Engineer: What surface of the target does this binder cover? The target is an AA1-like domain-containing protein from Mollisiaceae, and the binder is a nanobody.

Target sequence: MRFSTISAIALPILSSFALADDTVTVSDLTVRNINSTIYSVSFSVANTTCSASQPTAVVVCGDSPYRFYIEENSLDSYNLTIYEQTGVAVGLYKEQEVSTICRAGPTGATDYVCQSFSNSTFTLTFDGQ

Starting nanobody: QVQLQESGGGLVQAGGSLRLSCAASGRTFSTNPMGWFRQAPGKEREFVATIMWKAGLAYYTDSVKGRFTISRDNAKNTVYLQMNSLKPDDTAVYYCAAQVRRGRIDNDPEYYKYWGQGTQVTVSS

Computed backbone of the complex, before any changes:
Amino acid sequence: MRFSTISAIALPILSSFALADDTVTVSDLTVRNINSTIYSVSFSVANTTCSASQPTAVVVCGDSPYRFYIEENSLDSYNLTIYEQTGVAVGLYKEQEVSTICRAGPTGATDYVCQSFSNSTFTLTFDGQ
Amino acid sequence: QVQLQESGGGLVQAGGSLRLSCAASGRTFSTNPMGWFRQAPGKEREFVATIMWKAGLAYYTDSVKGRFTISRDNAKNTVYLQMNSLKPDDTAVYYCAAQVRRGRIDNDPEYYKYWGQGTQVTVSS
Repeated sequence: MRFSTISAIALPILSSFALADDTVTVSDLTVRNINSTIYSVSFSVANTTCSASQPTAVVVCGDSPYRFYIEENSLDSYNLTIYEQTGVAVGLYKEQEVSTICRAGPTGATDYVCQSFSNSTFTLTFDGQ
Repeated sequence: QVQLQESGGGLVQAGGSLRLSCAASGRTFSTNPMGWFRQAPGKEREFVATIMWKAGLAYYTDSVKGRFTISRDNAKNTVYLQMNSLKPDDTAVYYCAAQVRRGRIDNDPEYYKYWGQGTQVTVSS
């Protein structure tokens, strides 16, 4: 009666490959918004500068593992997605709202420069639902 | 109820092209990563390409870079794989797959919950 140890064949796999959490700080978000369109964006994430003109797609932040996507909620509120590449076709991401305060831009009506006043913490974790 | 249905496979000569389609039904995947995998006879299923839902950020296995292009049409809930300059080594069953969990994109099949039934691609010399 000892060979029924075959149940040990279905060993539970310890999740030694669990999600690699990372927490990064986004600071100095600056968006130039012209006619309800993001004309340009810049910010810092984990000491990396990310920027783009007319960002309609995901943008790679220099030589860093970071990428971002940004879309407007309202003039003073932006959904920022931070993606951190951790391997070949492997990475973590978080979408989060960042609030800004806007002032008139240099080219007149409907031109706004919107800036964050506080840092935003992005917790990059795998939480599928 | 959720289904992924591949189409567009077939027999093609080396150097030729095929376009695979994967139509999803039963739910929307417009905010989930989707990808393609392949399995050749006697081999394990391997990653081919994956695409993020936002603005088409895509990743490829090295052997297909420059030859294959993944794209998606969220209005049609469909992902595509354009395969150019096909080689006999590309012969495999190609599977469409989708992730459900959020916050991670990955090339490991374990992270993909939904799978299509596969479409055969055969590249003759």

Analyst: It covers a patch of strands and neighbouring loops. The target's strands present the aromatic Y69, Y83 and Y93 and the acidic E71 and E95, while its loops supply V88, A89 and the chain's end around G128. Numbering is sequential along each chain, with no antibody scheme. All structures and binding changes here are computed predictions, not measurements. Each trial is compared with the best design so far, the template.

Engineer: What does A to G at position 55, in CDR2, do?

Analyst: It is predicted to improve binding. Alanine rests against the target's A57 and Y69, and glycine trades those contacts for a backbone hydrogen bond with target V58. The binder's K54 also gains a hydrogen bond to target T81, and its N107 meets target A89. Glycine's flexibility may help the loop settle against the strand. G55 enters the template.

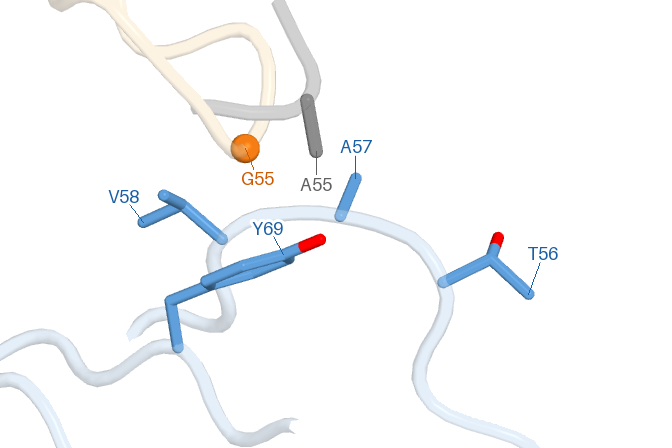
A to G at binder position 55, with the old side chain gray, the new residue orange and target T56, A57, V58 and Y69 blue. Only one of the repeated predictions is pictured each time, with dashes for its possible hydrogen bonds; only those that persist from model to model count as bonds in the text.

Engineer: And G to R at position 103, in CDR3?

Analyst: Predicted affinity is far lower. G103 hydrogen-bonds through its backbone to target Y93, and a side chain may disturb that close approach. The variant has no reliable modelled pose, so this is an inference.

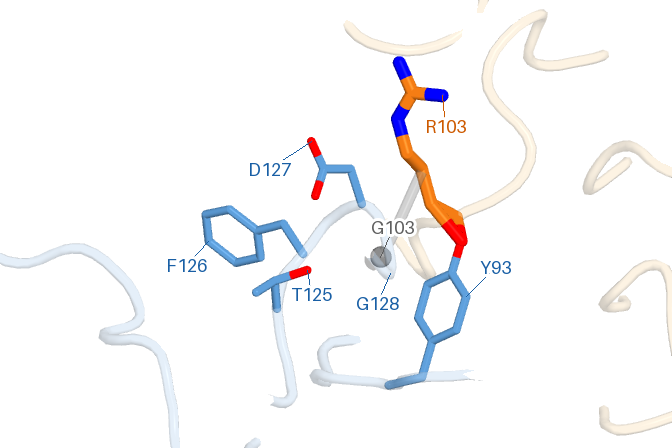
G to R at position 103, with target Y93 and T125 to G128.

Engineer: What about N to D at position 107, further along CDR3?

Analyst: It ranks about the same. Asparagine hydrogen-bonds to the backbone of target V88. Aspartate loses that bond but makes a backbone one with target A89, against which both residues lie. The exchange may balance out, and N107 stays.

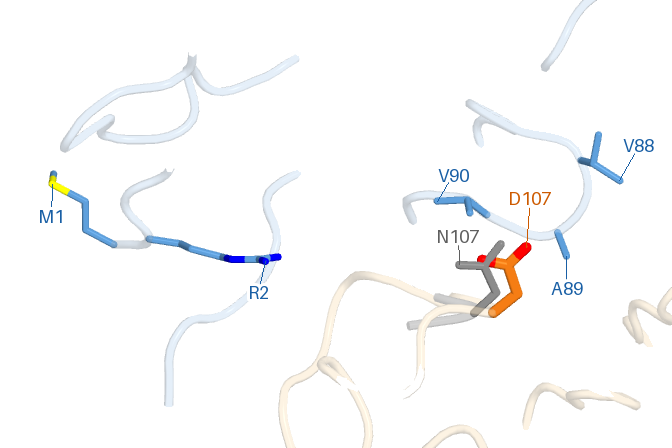
N to D at position 107, with target V88, A89 and V90.

Engineer: How does G to R at position 55 fare?

Analyst: It is predicted to bind worse. Arginine keeps the backbone bond with target V58 and touches A57, but the K54 bond to target T81 and the N107 packing against target A89 disappear. Binder I105 also shifts its packing from target G91 to Y93. The cost may lie in these wider changes.

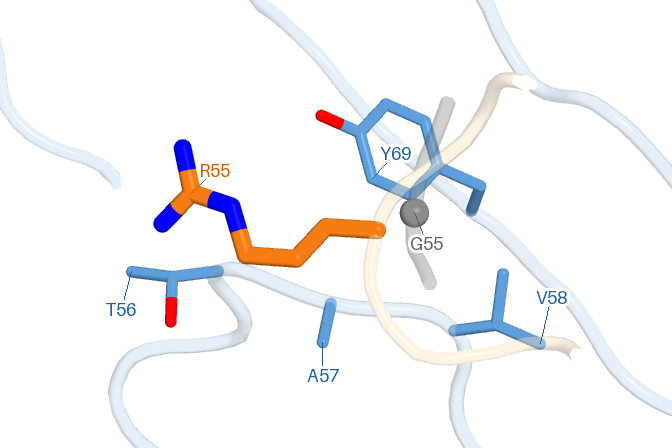
G to R at position 55, with target A57, V58 and Y69.

Engineer: And G to W at position 103?

Analyst: That ranks far lower, with no dependable pose. A bulky ring is probably hard to fit where glycine's backbone pairs with target Y93.

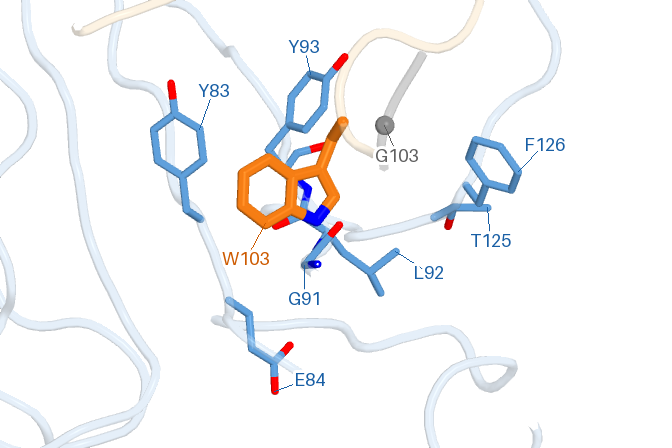
G to W at position 103, overlaid on the template's pose, with target Y83, L92, Y93 and F126.

Engineer: What happens with G to V at position 55?

Analyst: The substitution is predicted to impair binding severely, and the variant cannot be placed with confidence. Valine branches right beside the backbone and may disfavor the loop shape that bonds with target V58.

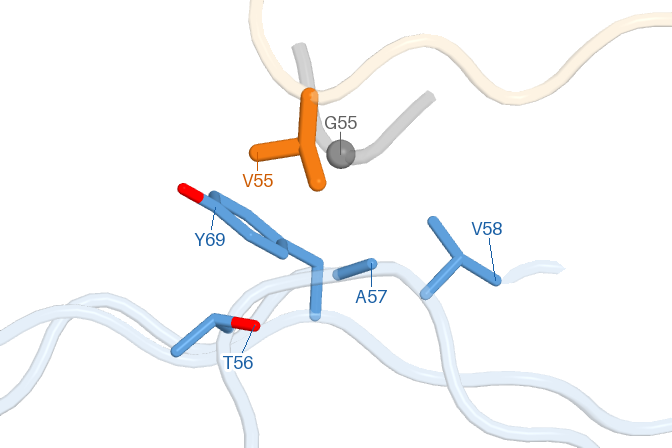
G to V at position 55, overlaid on the template's pose, with target A57, V58 and Y69.

Engineer: And M to K at position 52, in CDR2?

Analyst: It is predicted to bind far worse. In the template, methionine lies against the target's Y83 and Y93. Lysine's placement is uncertain, but putting a charge against those rings would plausibly cost it favorable contact with water.

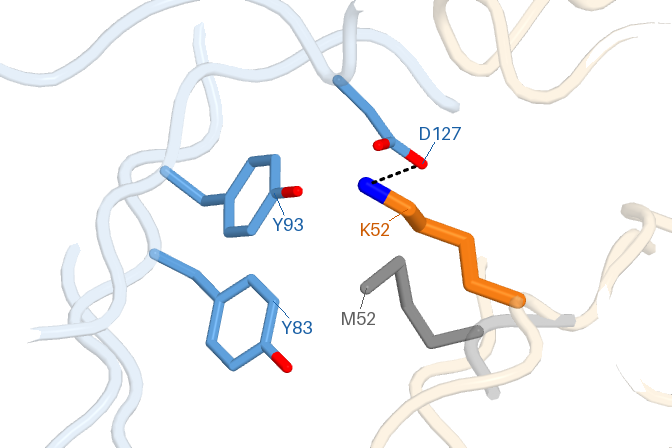
M to K at position 52, with target Y83, Y93 and D127.

Engineer: What of G to D at position 55?

Analyst: Predicted affinity is much lower, and no trustworthy pose shows whether the bond with target V58 survives. An acid may be unwelcome beside binder K54, which pairs with the target's acidic E71 and E95.

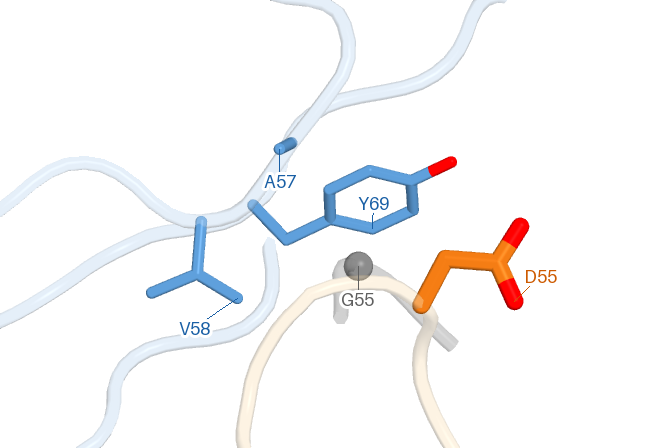
G to D at position 55, overlaid on the template's pose, with target A57, V58 and Y69.

Engineer: How about G to V at position 103?

Analyst: This trial ranks far lower too, with its pose unresolved. Even a compact branched side chain may upset the backbone pairing with target Y93.

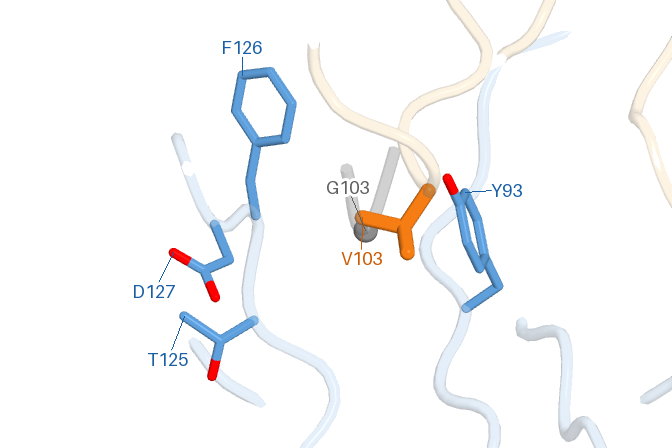
G to V at position 103, overlaid on the template's pose, with target Y93 and T125 to D127.

Engineer: And M to L at position 52?

Analyst: Leucine is predicted to impair binding. It still contacts the target's Y83 and Y93, but binder K54 loses its hydrogen bond to target T81. Hydrophobicity alone seems insufficient, and methionine's flexible, unbranched chain may fit the rings better.

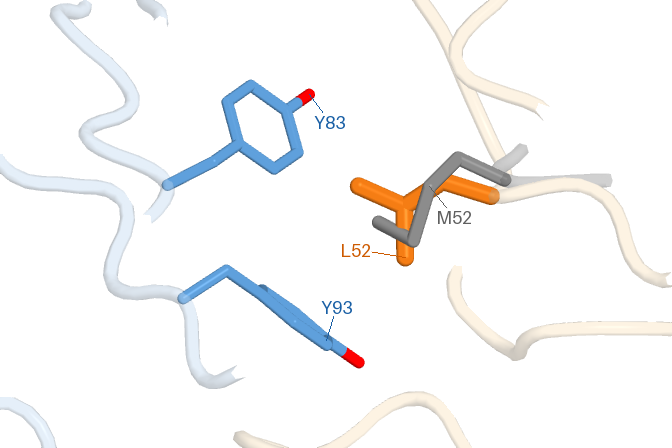
M to L at position 52, with target Y83 and Y93.

Engineer: What does R to P at position 102, in CDR3, do?

Analyst: It ranks higher. Arginine's backbone bond with target D127 goes, and proline only grazes target Y93 and G128. Binder K54 gains packing against target T81, and R104 against target G128, while the binder's R101, R104 and Y111 all leave target F126. These contacts do not readily explain the gain, though proline may stiffen the loop in a useful shape. P102 joins G55 in the template.

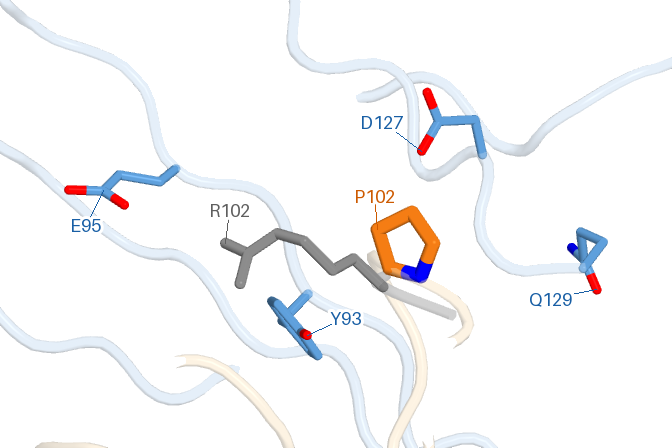
R to P at position 102, with target Y93, E95, D127 and Q129.

Engineer: And R to Q at position 104, in the same loop?

Analyst: It is predicted to bind much worse. Arginine lies along the target's L92 and G128 and hydrogen-bonds to the G128 backbone. The shorter, neutral glutamine may be unable to do both jobs, though there is no reliable pose to confirm it.

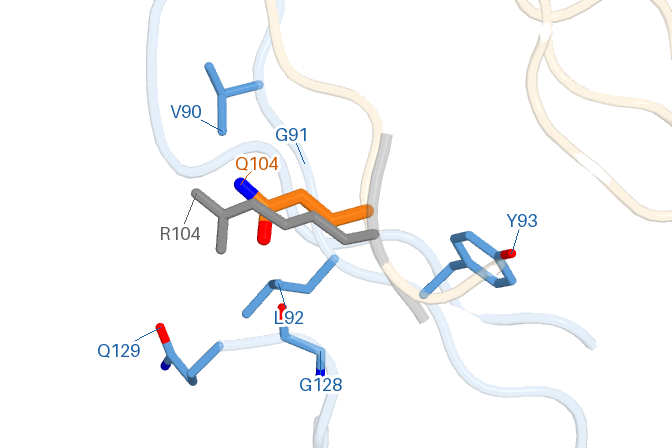
R to Q at position 104, overlaid on the template's pose, with target L92, G128 and Q129.

Engineer: What about G to N at position 103?

Analyst: Predicted affinity is far lower, again without a credible pose. Since charged, aromatic, branched and small polar residues all fare badly, pairing with target Y93 probably depends on glycine's size or the backbone angles it allows.

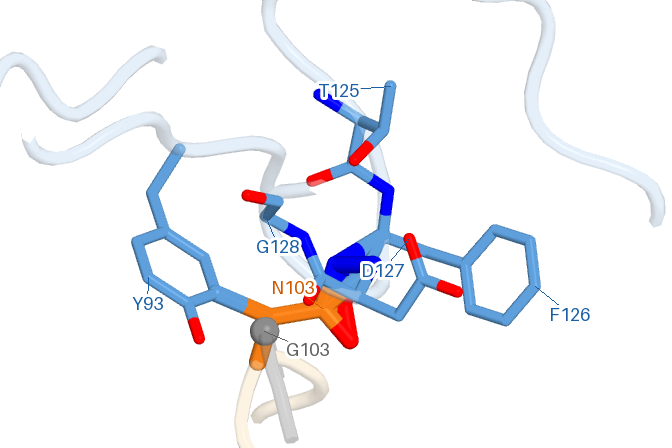
G to N at position 103, with target Y93 and T125 to G128.

Engineer: How does R to K at position 101, in CDR3, fare?

Analyst: Predicted binding is essentially unchanged. Lysine preserves the hydrogen bond to the backbone of target Q129 and adds contact with G128. Either long, basic side chain seems to serve, and the template keeps R101.

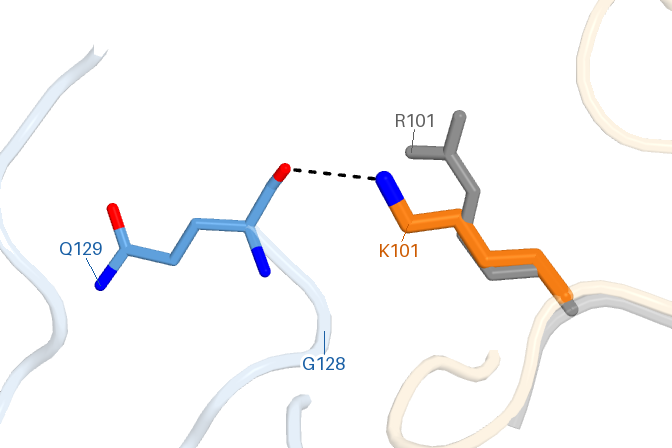
R to K at position 101, with target G128 and Q129.

Engineer: And W to Y at position 53, in CDR2?

Analyst: This is predicted to bind better. The template's tryptophan only brushes target Y93, whereas tyrosine sits against it and hydrogen-bonds to target E95. Binder K54 exchanges its contacts with target T81 for a backbone hydrogen bond to target Y83. A ring bearing a hydroxyl appears to suit a spot where aromatic and acidic residues meet. Y53 is carried forward.

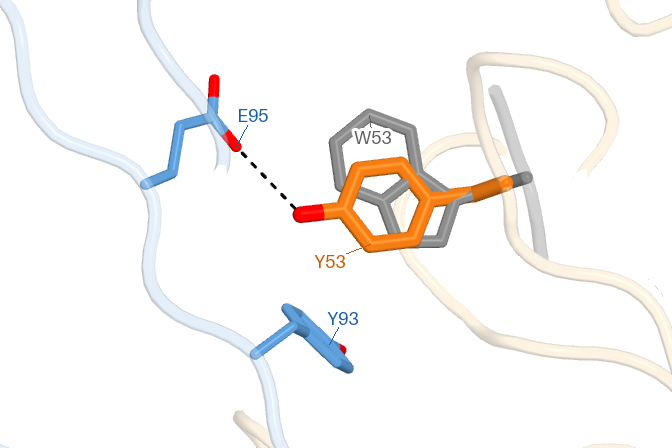
W to Y at position 53, with target Y93 and E95.

Engineer: What happens with G to W at position 55?

Analyst: It ranks about level with the template. Tryptophan keeps the backbone bond with target V58 and reaches Y69, T81, Y83 and Y93. Binder Y59 gains hydrogen bonds to target Y83 and Q85, and binder I105 meets Y83. However, the binder's M52 loses both its tyrosine contacts and its Y53 loses target Y93. A large residue can therefore fit, but apparently by displacing its neighbours' contacts. G55 stays.

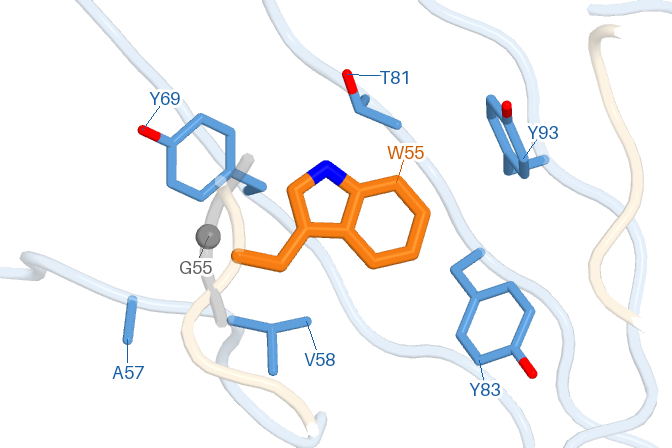
G to W at position 55, with target V58, Y69, T81, Y83 and Y93.

Engineer: Which design comes out best overall?

Analyst: The one combining A to G at position 55, R to P at position 102 and W to Y at position 53. It ranks far higher than the start, and its interface is predicted with confidence.

Final nanobody: QVQLQESGGGLVQAGGSLRLSCAASGRTFSTNPMGWFRQAPGKEREFVATIMYKGGLAYYTDSVKGRFTISRDNAKNTVYLQMNSLKPDDTAVYYCAAQVRPGRIDNDPEYYKYWGQGTQVTVSS

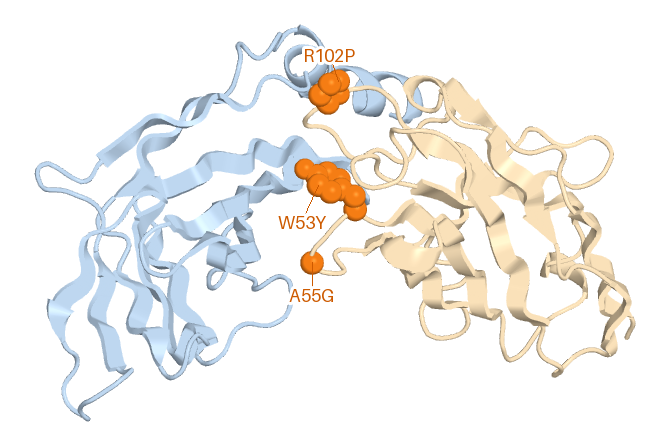
The whole final complex, with the target pale blue, the binder pale orange and the side chains that differ from the start as orange spheres.

Engineer: So what does this target want from a binder?

Analyst: The predictions favor backbone pairing with its strands: binder G103 with target Y93, I105 with target G91, and G55 with target V58. In CDR3 they also favor proline at 102 and arginine at 104, which reaches the target's L92 and G128. Position 101 accepts arginine or lysine, and 107 asparagine or aspartate.

In CDR2 they favor a flexible, nonpolar methionine at 52 against the target's tyrosines, and a tyrosine at 53 that engages both target Y93 and E95. The modelled interface also includes K54's salt bridges to target E71 and E95, and packing by the binder's F47, L57, Y59 and D106, although no trial varies these.

The predictions argue against replacing G103, and against glutamine at 104, lysine or leucine at 52, and valine, aspartate or arginine at 55. Tryptophan at 55 is tolerated, but its new contacts come at the expense of others and bring no predicted gain.